Let's begin with the starting design, an antibody Fv, and how it sat on its target, a sequence from dihydroorotate dehydrogenase.

Target: MVEYEYQQLYLPRGMSRNAVRQLLTAHAEYGHWELVRLRLYADGSRRVWLRRKIIRVKRTLQANRV

Starting design: VH: EVQLVESGGGLVQPGGSLRLSCAASGYIFRLYTMNWVRQAPGKGLEWVGRIYPFAGFTQYSGKFKGRFTISADTSKNTAYLQMNSLRAEDTAVYYCARTSILTNDFTMVWGQGTLVTVSS VL: DIQMTQSPSSLSASVGDRVTITCRSSQSISYSDGYYYLEWYQQKPGKAPKLLIYKASSLKSGVPSRFSGSGSGTDFTLTISSLQPEDFATYYCFQHNPDTSTFGQGTKVEIK

Folding the sequences together gives this model.
């Protein structure tokens, strides 16, 4: 089963497209975030929606019975 | 855990220059912003500027633009504040403070501060 | 830059008092997403500031519920409903604008 967690970034106006790309690349590389949507507002600021898969690691209980 | 350690403060004469460092640890440096904030003795807090280390993008208070430059070295997890043409009124404790760029995470982490004294 | 003006600059109060501090911006600080990125900080002597309120009215986790924030547009308020001994400190508003950020000049809350 694939579950996602969601996050948002708020980026100031004046940030170049290249700077935004570098930020997204860093979040993908280090946080496994993927882009869902990017909105550019009239004032030049941006809001970015990200998601990533929730990886649930099941731990087998250690032998604990006699 | 997250630690920020400022260094490089000291006594400098008017017109001089000084570079402050903010060594960061305990988190992925390029995913957060780093702010510089100062506080003169007995006075309030004053935002100097910030950097987004992932792209070197900087923002400054208009009061300091042109005299102070913020930079970062992501290989050293360190932010810098280069201060030029220093004046007596620049005497303050200088803090670095990390903030998240996530819209619902305003957890700010502060360093201990480093004192800069500008006096003849 | 956006200027943030706090009122009063200082006040004296007793434990149990209701304290109200205001912060006024020189222009509207609403973002295009409809939120006010205005924060309230508490600072004690020799210590780094501590976040109390973010987004004008949201209480930071672990901060006592006697602290509350309100306001919109250019006028914002921090309220301490019943002052406690540990609340004697200096309080700052801080606006987090897309281009710049600005602290208010501070409000010192002293014991009467």
């Amino acid at each position: 089963m694939v579950e996602y967690e969601y996050q948002q970034l708020y980026l100031p106006r004046g940030m170049s497209r290249n700077a935004v790309r570098q930020l997204l690349t860093a979040h993908a590389e280090y946080g496994h975030w993927e882009l869902v949507r990017l909105r550019l507002y009239a004032d030049g600021s941006r809001r970015v929606w990200l998601r990533r898969k929730i990886i649930r690691v099941k731990r087998t209980l250690q032998a604990n019975r006699v | 855990e997250v630690q920020l350690v400022e260094s490089g403060g000291g006594l400098v004469q008017p017109g001089g220059s000084l570079r402050l460092s903010c060594a960061a640890s305990g988190y992925i440096f390029r995913l957060y912003t780093m702010n510089w904030v100062r506080q003169a003795p007995g006075k309030g807090l004053e935002w100097v500027g910030r950097i987004y280390p992932f792209a070197g993008f900087t923002q400054y208070s208009g009061k300091f633009k042109g005299r102070f430059t913020i930079s970062a070295d992501t290989s050293k997890n360190t932010a810098y504040l280069q201060m030029n043409s220093l004046r007596a009124e620049d005497t303050a404790v200088y803090y670095c403070a990390r903030t998240s760029i996530l819209t619902n995470d305003f957890t700010m982490v502060w360093g201990q501060g480093t004192l800069v004294t500008v006096s003849s | 830059d956006i200027q943030m003006t706090q009122s009063p600059s200082s006040l004296s109060a007793s434990v149990g008092d209701r304290v109200t501090i205001t912060c006024r911006s020189s222009q509207s600080i609403s973002y295009s997403d409809g939120y006010y990125y205005l924060e309230w900080y508490q600072q004690k002597p020799g210590k780094a500031p501590k976040l109390l309120i973010y987004k004008a009215s949201s209480l930071k986790s672990g901060v006592p519920s006697r602290f509350s924030g309100s306001g919109s547009g250019t006028d914002f308020t921090l309220t301490i409903s019943s002052l406690q001994p540990e609340d004697f400190a200096t309080y700052y508003c801080f606006q987090h604008n897309p281009d710049t950020s600005t602290f208010g000049q501070g409000t010192k809350v002293e014991i009467k």

Nothing here was measured at the bench: the structures and all effects on binding came from computation. Residues marked HC or LC belong to the antibody's heavy or light chain, numbered sequentially along each; unmarked residues belong to the target.

HC CDR1 lay against a helix carrying Ala26, His27 and Tyr30, while HC CDR2 covered the loop from Pro12 to Met15 and the helix's near end. HC CDR3 ran alongside the strand from Gln7 to Tyr10. The light chain touched Tyr10 too, and formed salt bridges from LC Asp33 to Arg47 and from LC Asp99 to Arg13.

## Variant 1

LC D99E left predicted binding about the same. Glutamate kept the CDR3 salt bridge to Arg13, added a hydrogen bond to that residue's backbone and reached Pro12. Meanwhile HC CDR3 traded some contacts for others. Apparently either acid could serve the arginine.

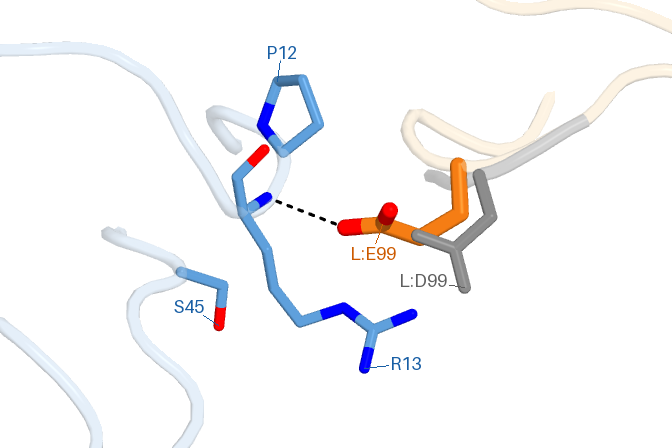
LC D99E near Pro12, Arg13 and Ser45, with the old binder overlaid on the new pose; old side chains are gray, new ones orange and target residues blue. Dashes in these pictures mark polar contacts in a single prediction; only those that persist from model to model count as bonds in the text.

## Variant 2

HC L31Y + F57M ranked lower than the working design. Tyrosine in CDR1 gave up leucine's contact with His27 for Tyr30 and a hydrogen bond to the Ala26 backbone. Methionine in CDR2 covered the same loop residues as phenylalanine. Perhaps the tyrosine was too bulky, or the flexible methionine fitted less snugly; the pair could not tell us which.

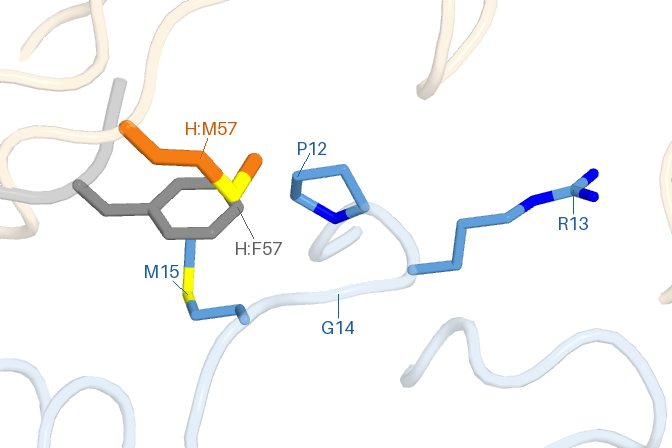
HC F57M beside Pro12, Arg13, Gly14 and Met15.

## Variant 3

With HC Y52P, the predicted effect was negative. The tyrosine had rested against Pro12 and Met15, whereas proline made no lasting contact. Nearby, HC Ala55 lost Ala19 and HC Gln59 lost Pro12, suggesting that the ring both supplied nonpolar surface and helped position CDR2.

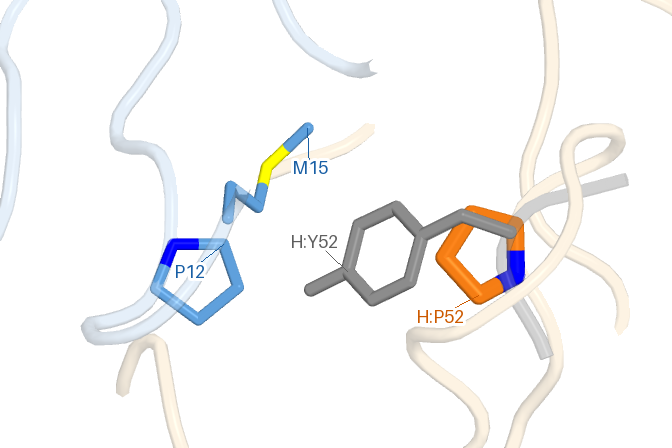
HC Y52P with Pro12 and Met15.

## Variant 4

HC F54W + LC D99E produced no clear shift in rank. Tryptophan kept phenylalanine's hydrophobic contacts with Met15 and Leu23 but lost Gln22, and glutamate again paired with Arg13. Since the glutamate had been neutral alone, the larger ring seemed to offer nothing extra.

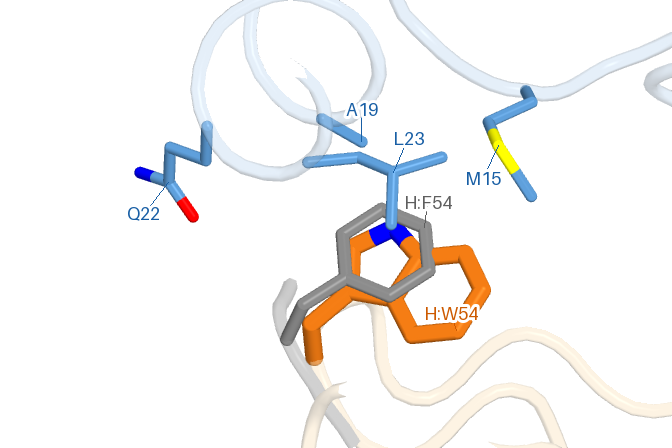
HC F54W among Met15, Ala19, Gln22 and Leu23.

## Variant 5

LC S32L + Y35F was predicted to bind about as well as the working design. Leucine gave up serine's hydrogen bond to Ser45, stayed against Tyr41 and reached Tyr10, plausibly an even trade of polar for nonpolar contact. Its CDR1 neighbor LC Tyr35 had only grazed Arg47, and phenylalanine found no stable partner.

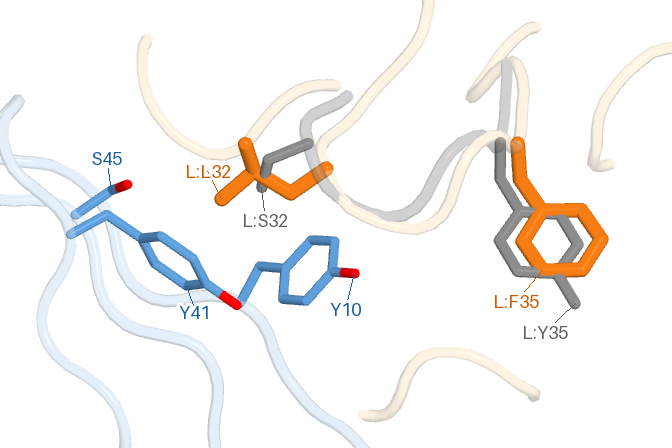
LC S32L + Y35F near Tyr10, Tyr41 and Ser45, with the old binder overlaid on the new pose.

## Variant 6

For HC R30Y, expected affinity hardly moved. Arginine had lain against Ala26 and Tyr30; tyrosine kept only Ala26, while HC Asn104 picked up Gln7 elsewhere. The positive charge therefore looked dispensable at this spot on the helix.

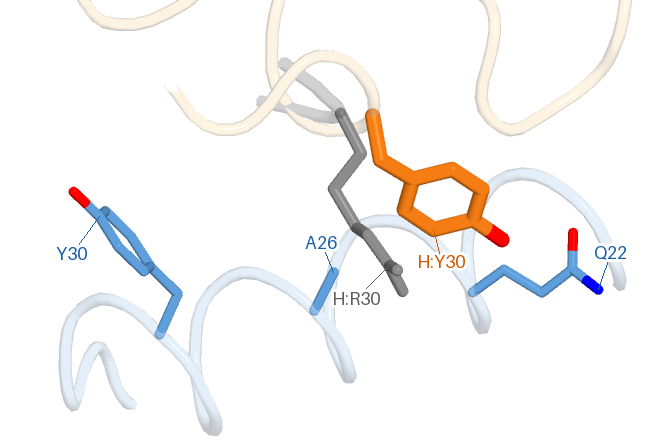
HC R30Y beside Gln22, Ala26 and Tyr30.

## Variant 7

LC D99Y was expected to reduce affinity. The salt bridge disappeared, and tyrosine merely brushed Arg13. LC Pro98 also lost Pro12, and LC Tyr31 lost Tyr10. A large ring making no polar bond to the arginine probably loosened this side of the interface.

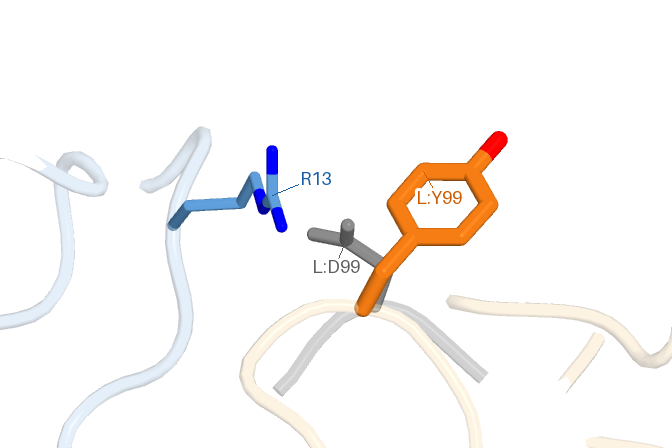
LC D99Y next to Arg13.

## Variant 8

The combination HC F57Y + LC P98S ranked lower. Tyrosine preserved phenylalanine's contacts and added a hydrogen bond to the Arg13 backbone. Serine, however, lost the close fit that proline had against Tyr10 and Pro12. Removing that rigid, nonpolar ring from LC CDR3 was the likelier cost, though neither change was tried alone.

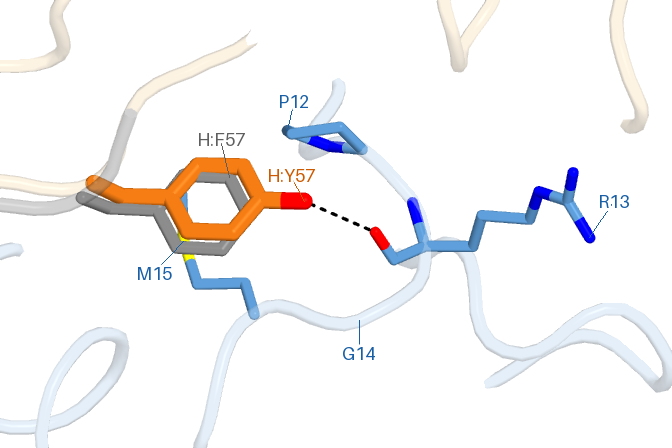
HC F57Y against Pro12, Arg13, Gly14 and Met15.

## Variant 9

HC R30W + LC Y35K was predicted to bind worse. Tryptophan touched Ala26 and Tyr30 just as arginine had, and lysine lost only a marginal contact with Arg47. The contacts did not explain the drop, although a positive charge near Arg47 might have been unwelcome.

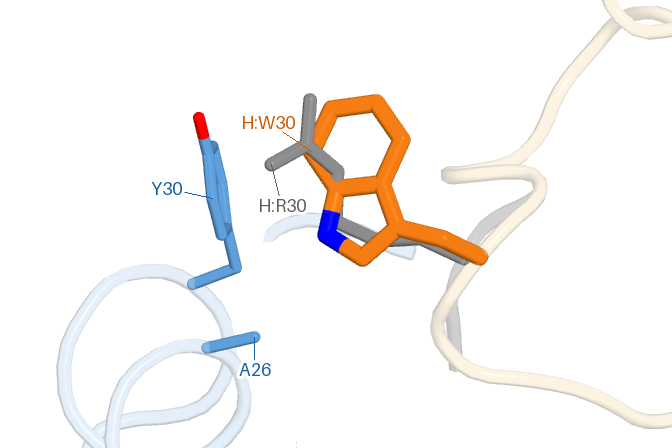
HC R30W with Ala26 and Tyr30.

## Variant 10

The predicted effect of HC L31K + LC S32G was negative. Lysine kept His27 but exchanged Ala26 for Tyr30, and HC Arg30 gained a salt bridge to Glu29. Glycine lost both Tyr41 and the hydrogen bond to Ser45. Charge on the helix face or the missing light-chain side chain could each have outweighed the new bridge.

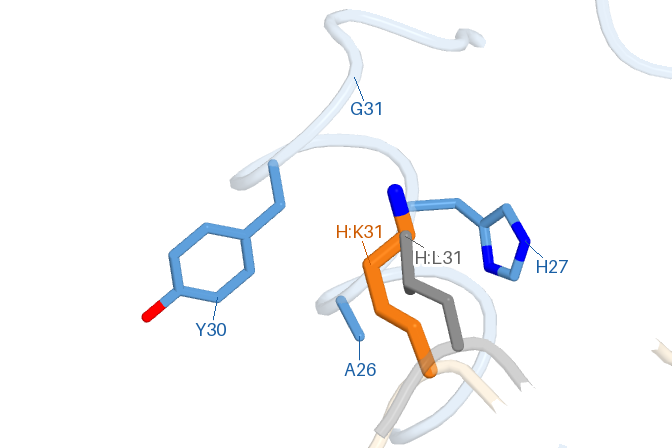
HC L31K near Ala26, His27, Tyr30 and Gly31.

## Variant 11

LC Y37F ranked higher and became the working design. The CDR1 tyrosine had scarcely reached Arg47; without its hydroxyl, the ring settled against Tyr10, and LC Tyr35 joined it there. HC CDR3 adjusted too, gaining Trp33 and a backbone hydrogen bond to Gln7. A closer aromatic cluster around Tyr10 was the likely benefit.

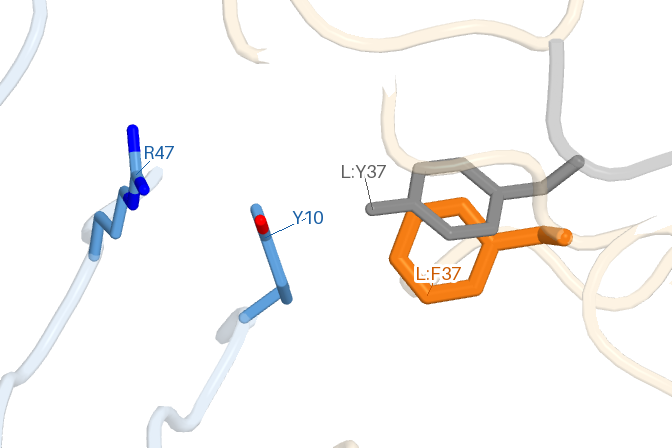
LC Y37F with Tyr10 and Arg47.

## Variant 12

Next came HC R30K + L31F, which was expected to reduce affinity. Lysine held Ala26 only loosely compared with arginine, while phenylalanine kept leucine's contacts and added Gly31. Notice that another replacement of HC Leu31 had accompanied a decline, though always with a second change to share the blame.

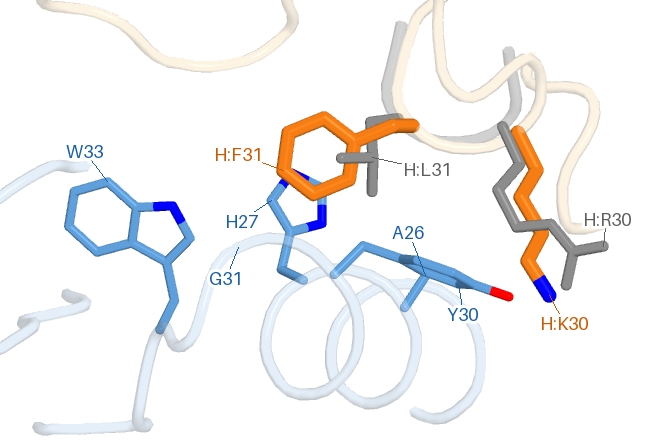
HC R30K + L31F by Ala26, His27, Tyr30, Gly31 and Trp33.

## Variant 13

HC L102N + T103P was predicted to bind better, and both changes were carried forward. Asparagine replaced leucine's contacts with Gln7, Leu9 and Trp33 by a hydrogen bond to Gln7. Proline, which has no backbone NH, stayed against Tyr10 but gave up threonine's backbone bond to Gln8.

Now look at their neighbor. HC Ile101 left Leu23 and His27 and formed a backbone-to-backbone hydrogen bond with Tyr10. Together the changes seemed to reseat CDR3 along the strand, with proline perhaps stiffening the loop.

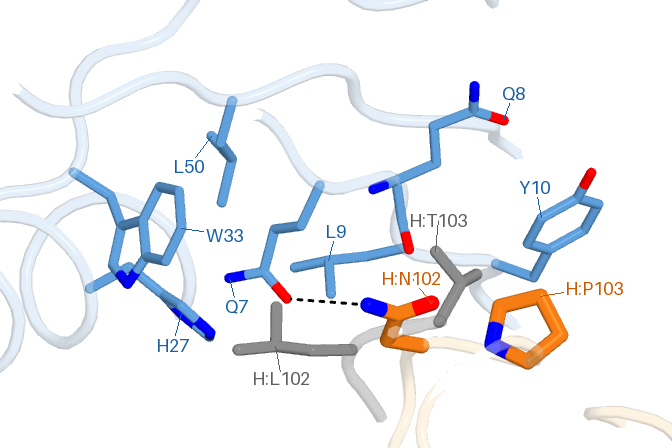
HC L102N + T103P among Gln7, Gln8, Leu9, Tyr10, His27, Trp33 and Leu50.

## Variant 14

LC D99H ranked level with the working design and was not kept. Aspartate's salt bridge and its bond to the Arg13 backbone gave way to hydrogen bonds with Arg13 and Asp43, plus contact with Ser45. Unlike tyrosine, histidine apparently made up for the missing charge with polar bonds of its own.

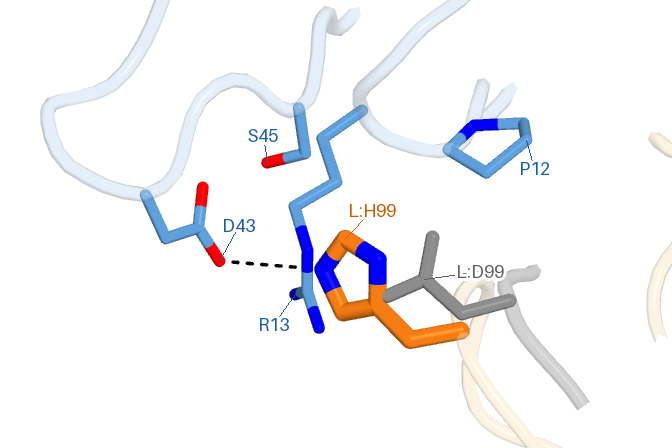
LC D99H near Pro12, Arg13, Asp43 and Ser45.

## Variant 15

HC F54S + LC D99H was expected to enhance affinity, and this pair entered the working design. Serine only skimmed the helix, where phenylalanine had pressed against Met15, Gln22 and Leu23. Histidine hydrogen-bonded to both the side chain and backbone of Arg13, while HC Gln59 regained Pro12 and LC Tyr31 regained Tyr10.

Because histidine alone had been neutral, the comparison pointed to serine, at least in histidine's company. Lost contact hardly explains a gain, but the smaller residue may have let the neighboring loops settle.

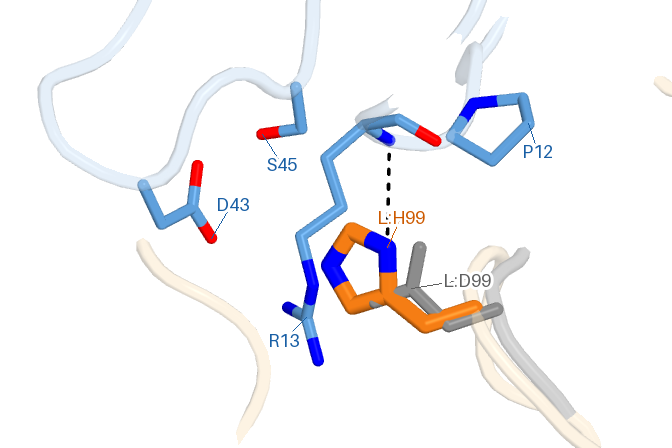
LC D99H with Pro12, Arg13, Asp43 and Ser45.

## Variant 16

HC L31W + Y52K ranked far lower. Leucine had touched Ala26 and His27, and tyrosine Pro12, but the variant could not be placed reliably, so its contacts were unknown. Crowding at the helix and loss of the CDR2 ring were both plausible causes, consistent with earlier results at these positions.

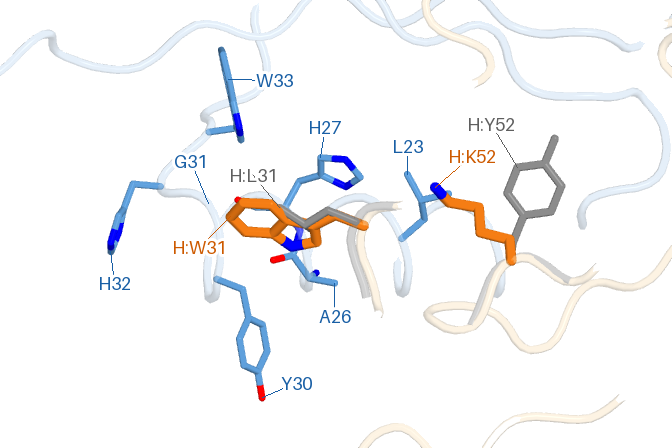
HC L31W + Y52K laid onto the earlier design's pose, near Leu23, Ala26, His27, Tyr30, Gly31, His32 and Trp33.

## Variant 17

HC I101V + LC D33L had essentially no predicted effect and was not kept. Valine retained isoleucine's contact with Leu9 and its backbone bond to Tyr10. Leucine lost aspartate's salt bridge to Arg47 and hydrogen bond to Tyr10, yet lay against both residues, so nonpolar contact may have compensated.

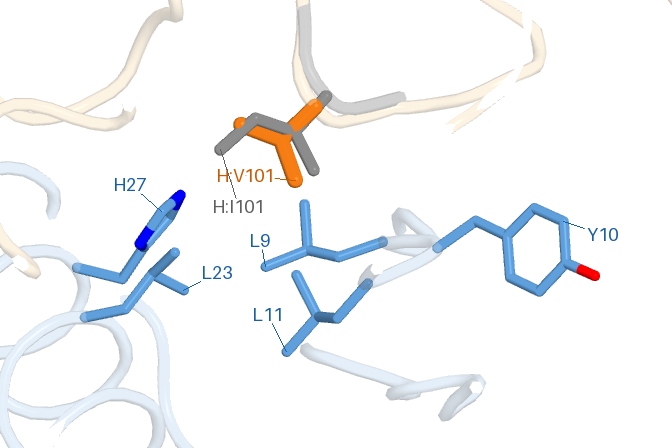
HC I101V beside Leu9, Tyr10, Leu11, Leu23 and His27.

## What the predictions favor

The best design was variant 15, carrying HC F54S + L102N + T103P and LC Y37F + D99H. It ranked far higher than the start, and its interface was modelled with confidence.

Final design: VH: EVQLVESGGGLVQPGGSLRLSCAASGYIFRLYTMNWVRQAPGKGLEWVGRIYPSAGFTQYSGKFKGRFTISADTSKNTAYLQMNSLRAEDTAVYYCARTSINPNDFTMVWGQGTLVTVSS VL: DIQMTQSPSSLSASVGDRVTITCRSSQSISYSDGYYFLEWYQQKPGKAPKLLIYKASSLKSGVPSRFSGSGSGTDFTLTISSLQPEDFATYYCFQHNPHTSTFGQGTKVEIK

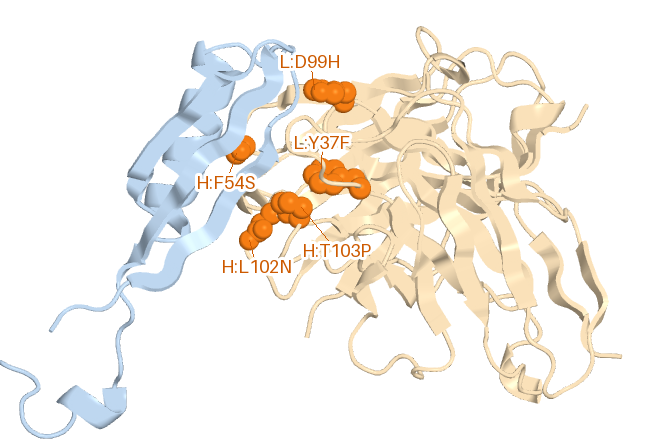
The whole final complex, with the target pale blue, the binder pale orange and side chains that differ from the start as orange spheres.

So what did this target want? The predictions favored surrounding Tyr10 with rings: LC Phe37, LC Tyr31 and HC Pro103. Along the same strand, they favored a branched hydrophobic residue at HC 101, touching Leu9 and bonded through its backbone to Tyr10, with HC Asn102 reaching Gln7.

Around Pro12, the preferred cover was nonpolar, from HC Tyr52, HC Phe57 and LC Pro98. Arg13 called for a polar partner at LC 99, either an acid or histidine, while the salt bridge to Arg47 appeared replaceable. On the helix, the predictions favored a moderate-sized leucine at HC 31 and, alongside LC His99, a small serine at HC 54.

The changes to avoid were proline at HC 52 and tyrosine at LC 99. Paired changes also cautioned against aromatics or lysine at HC 31, lysine at HC 52 or LC 35, and removing LC Pro98. Overall, the predictions rewarded a good fit around the strand and its adjoining loop more than extra bulk against the helix.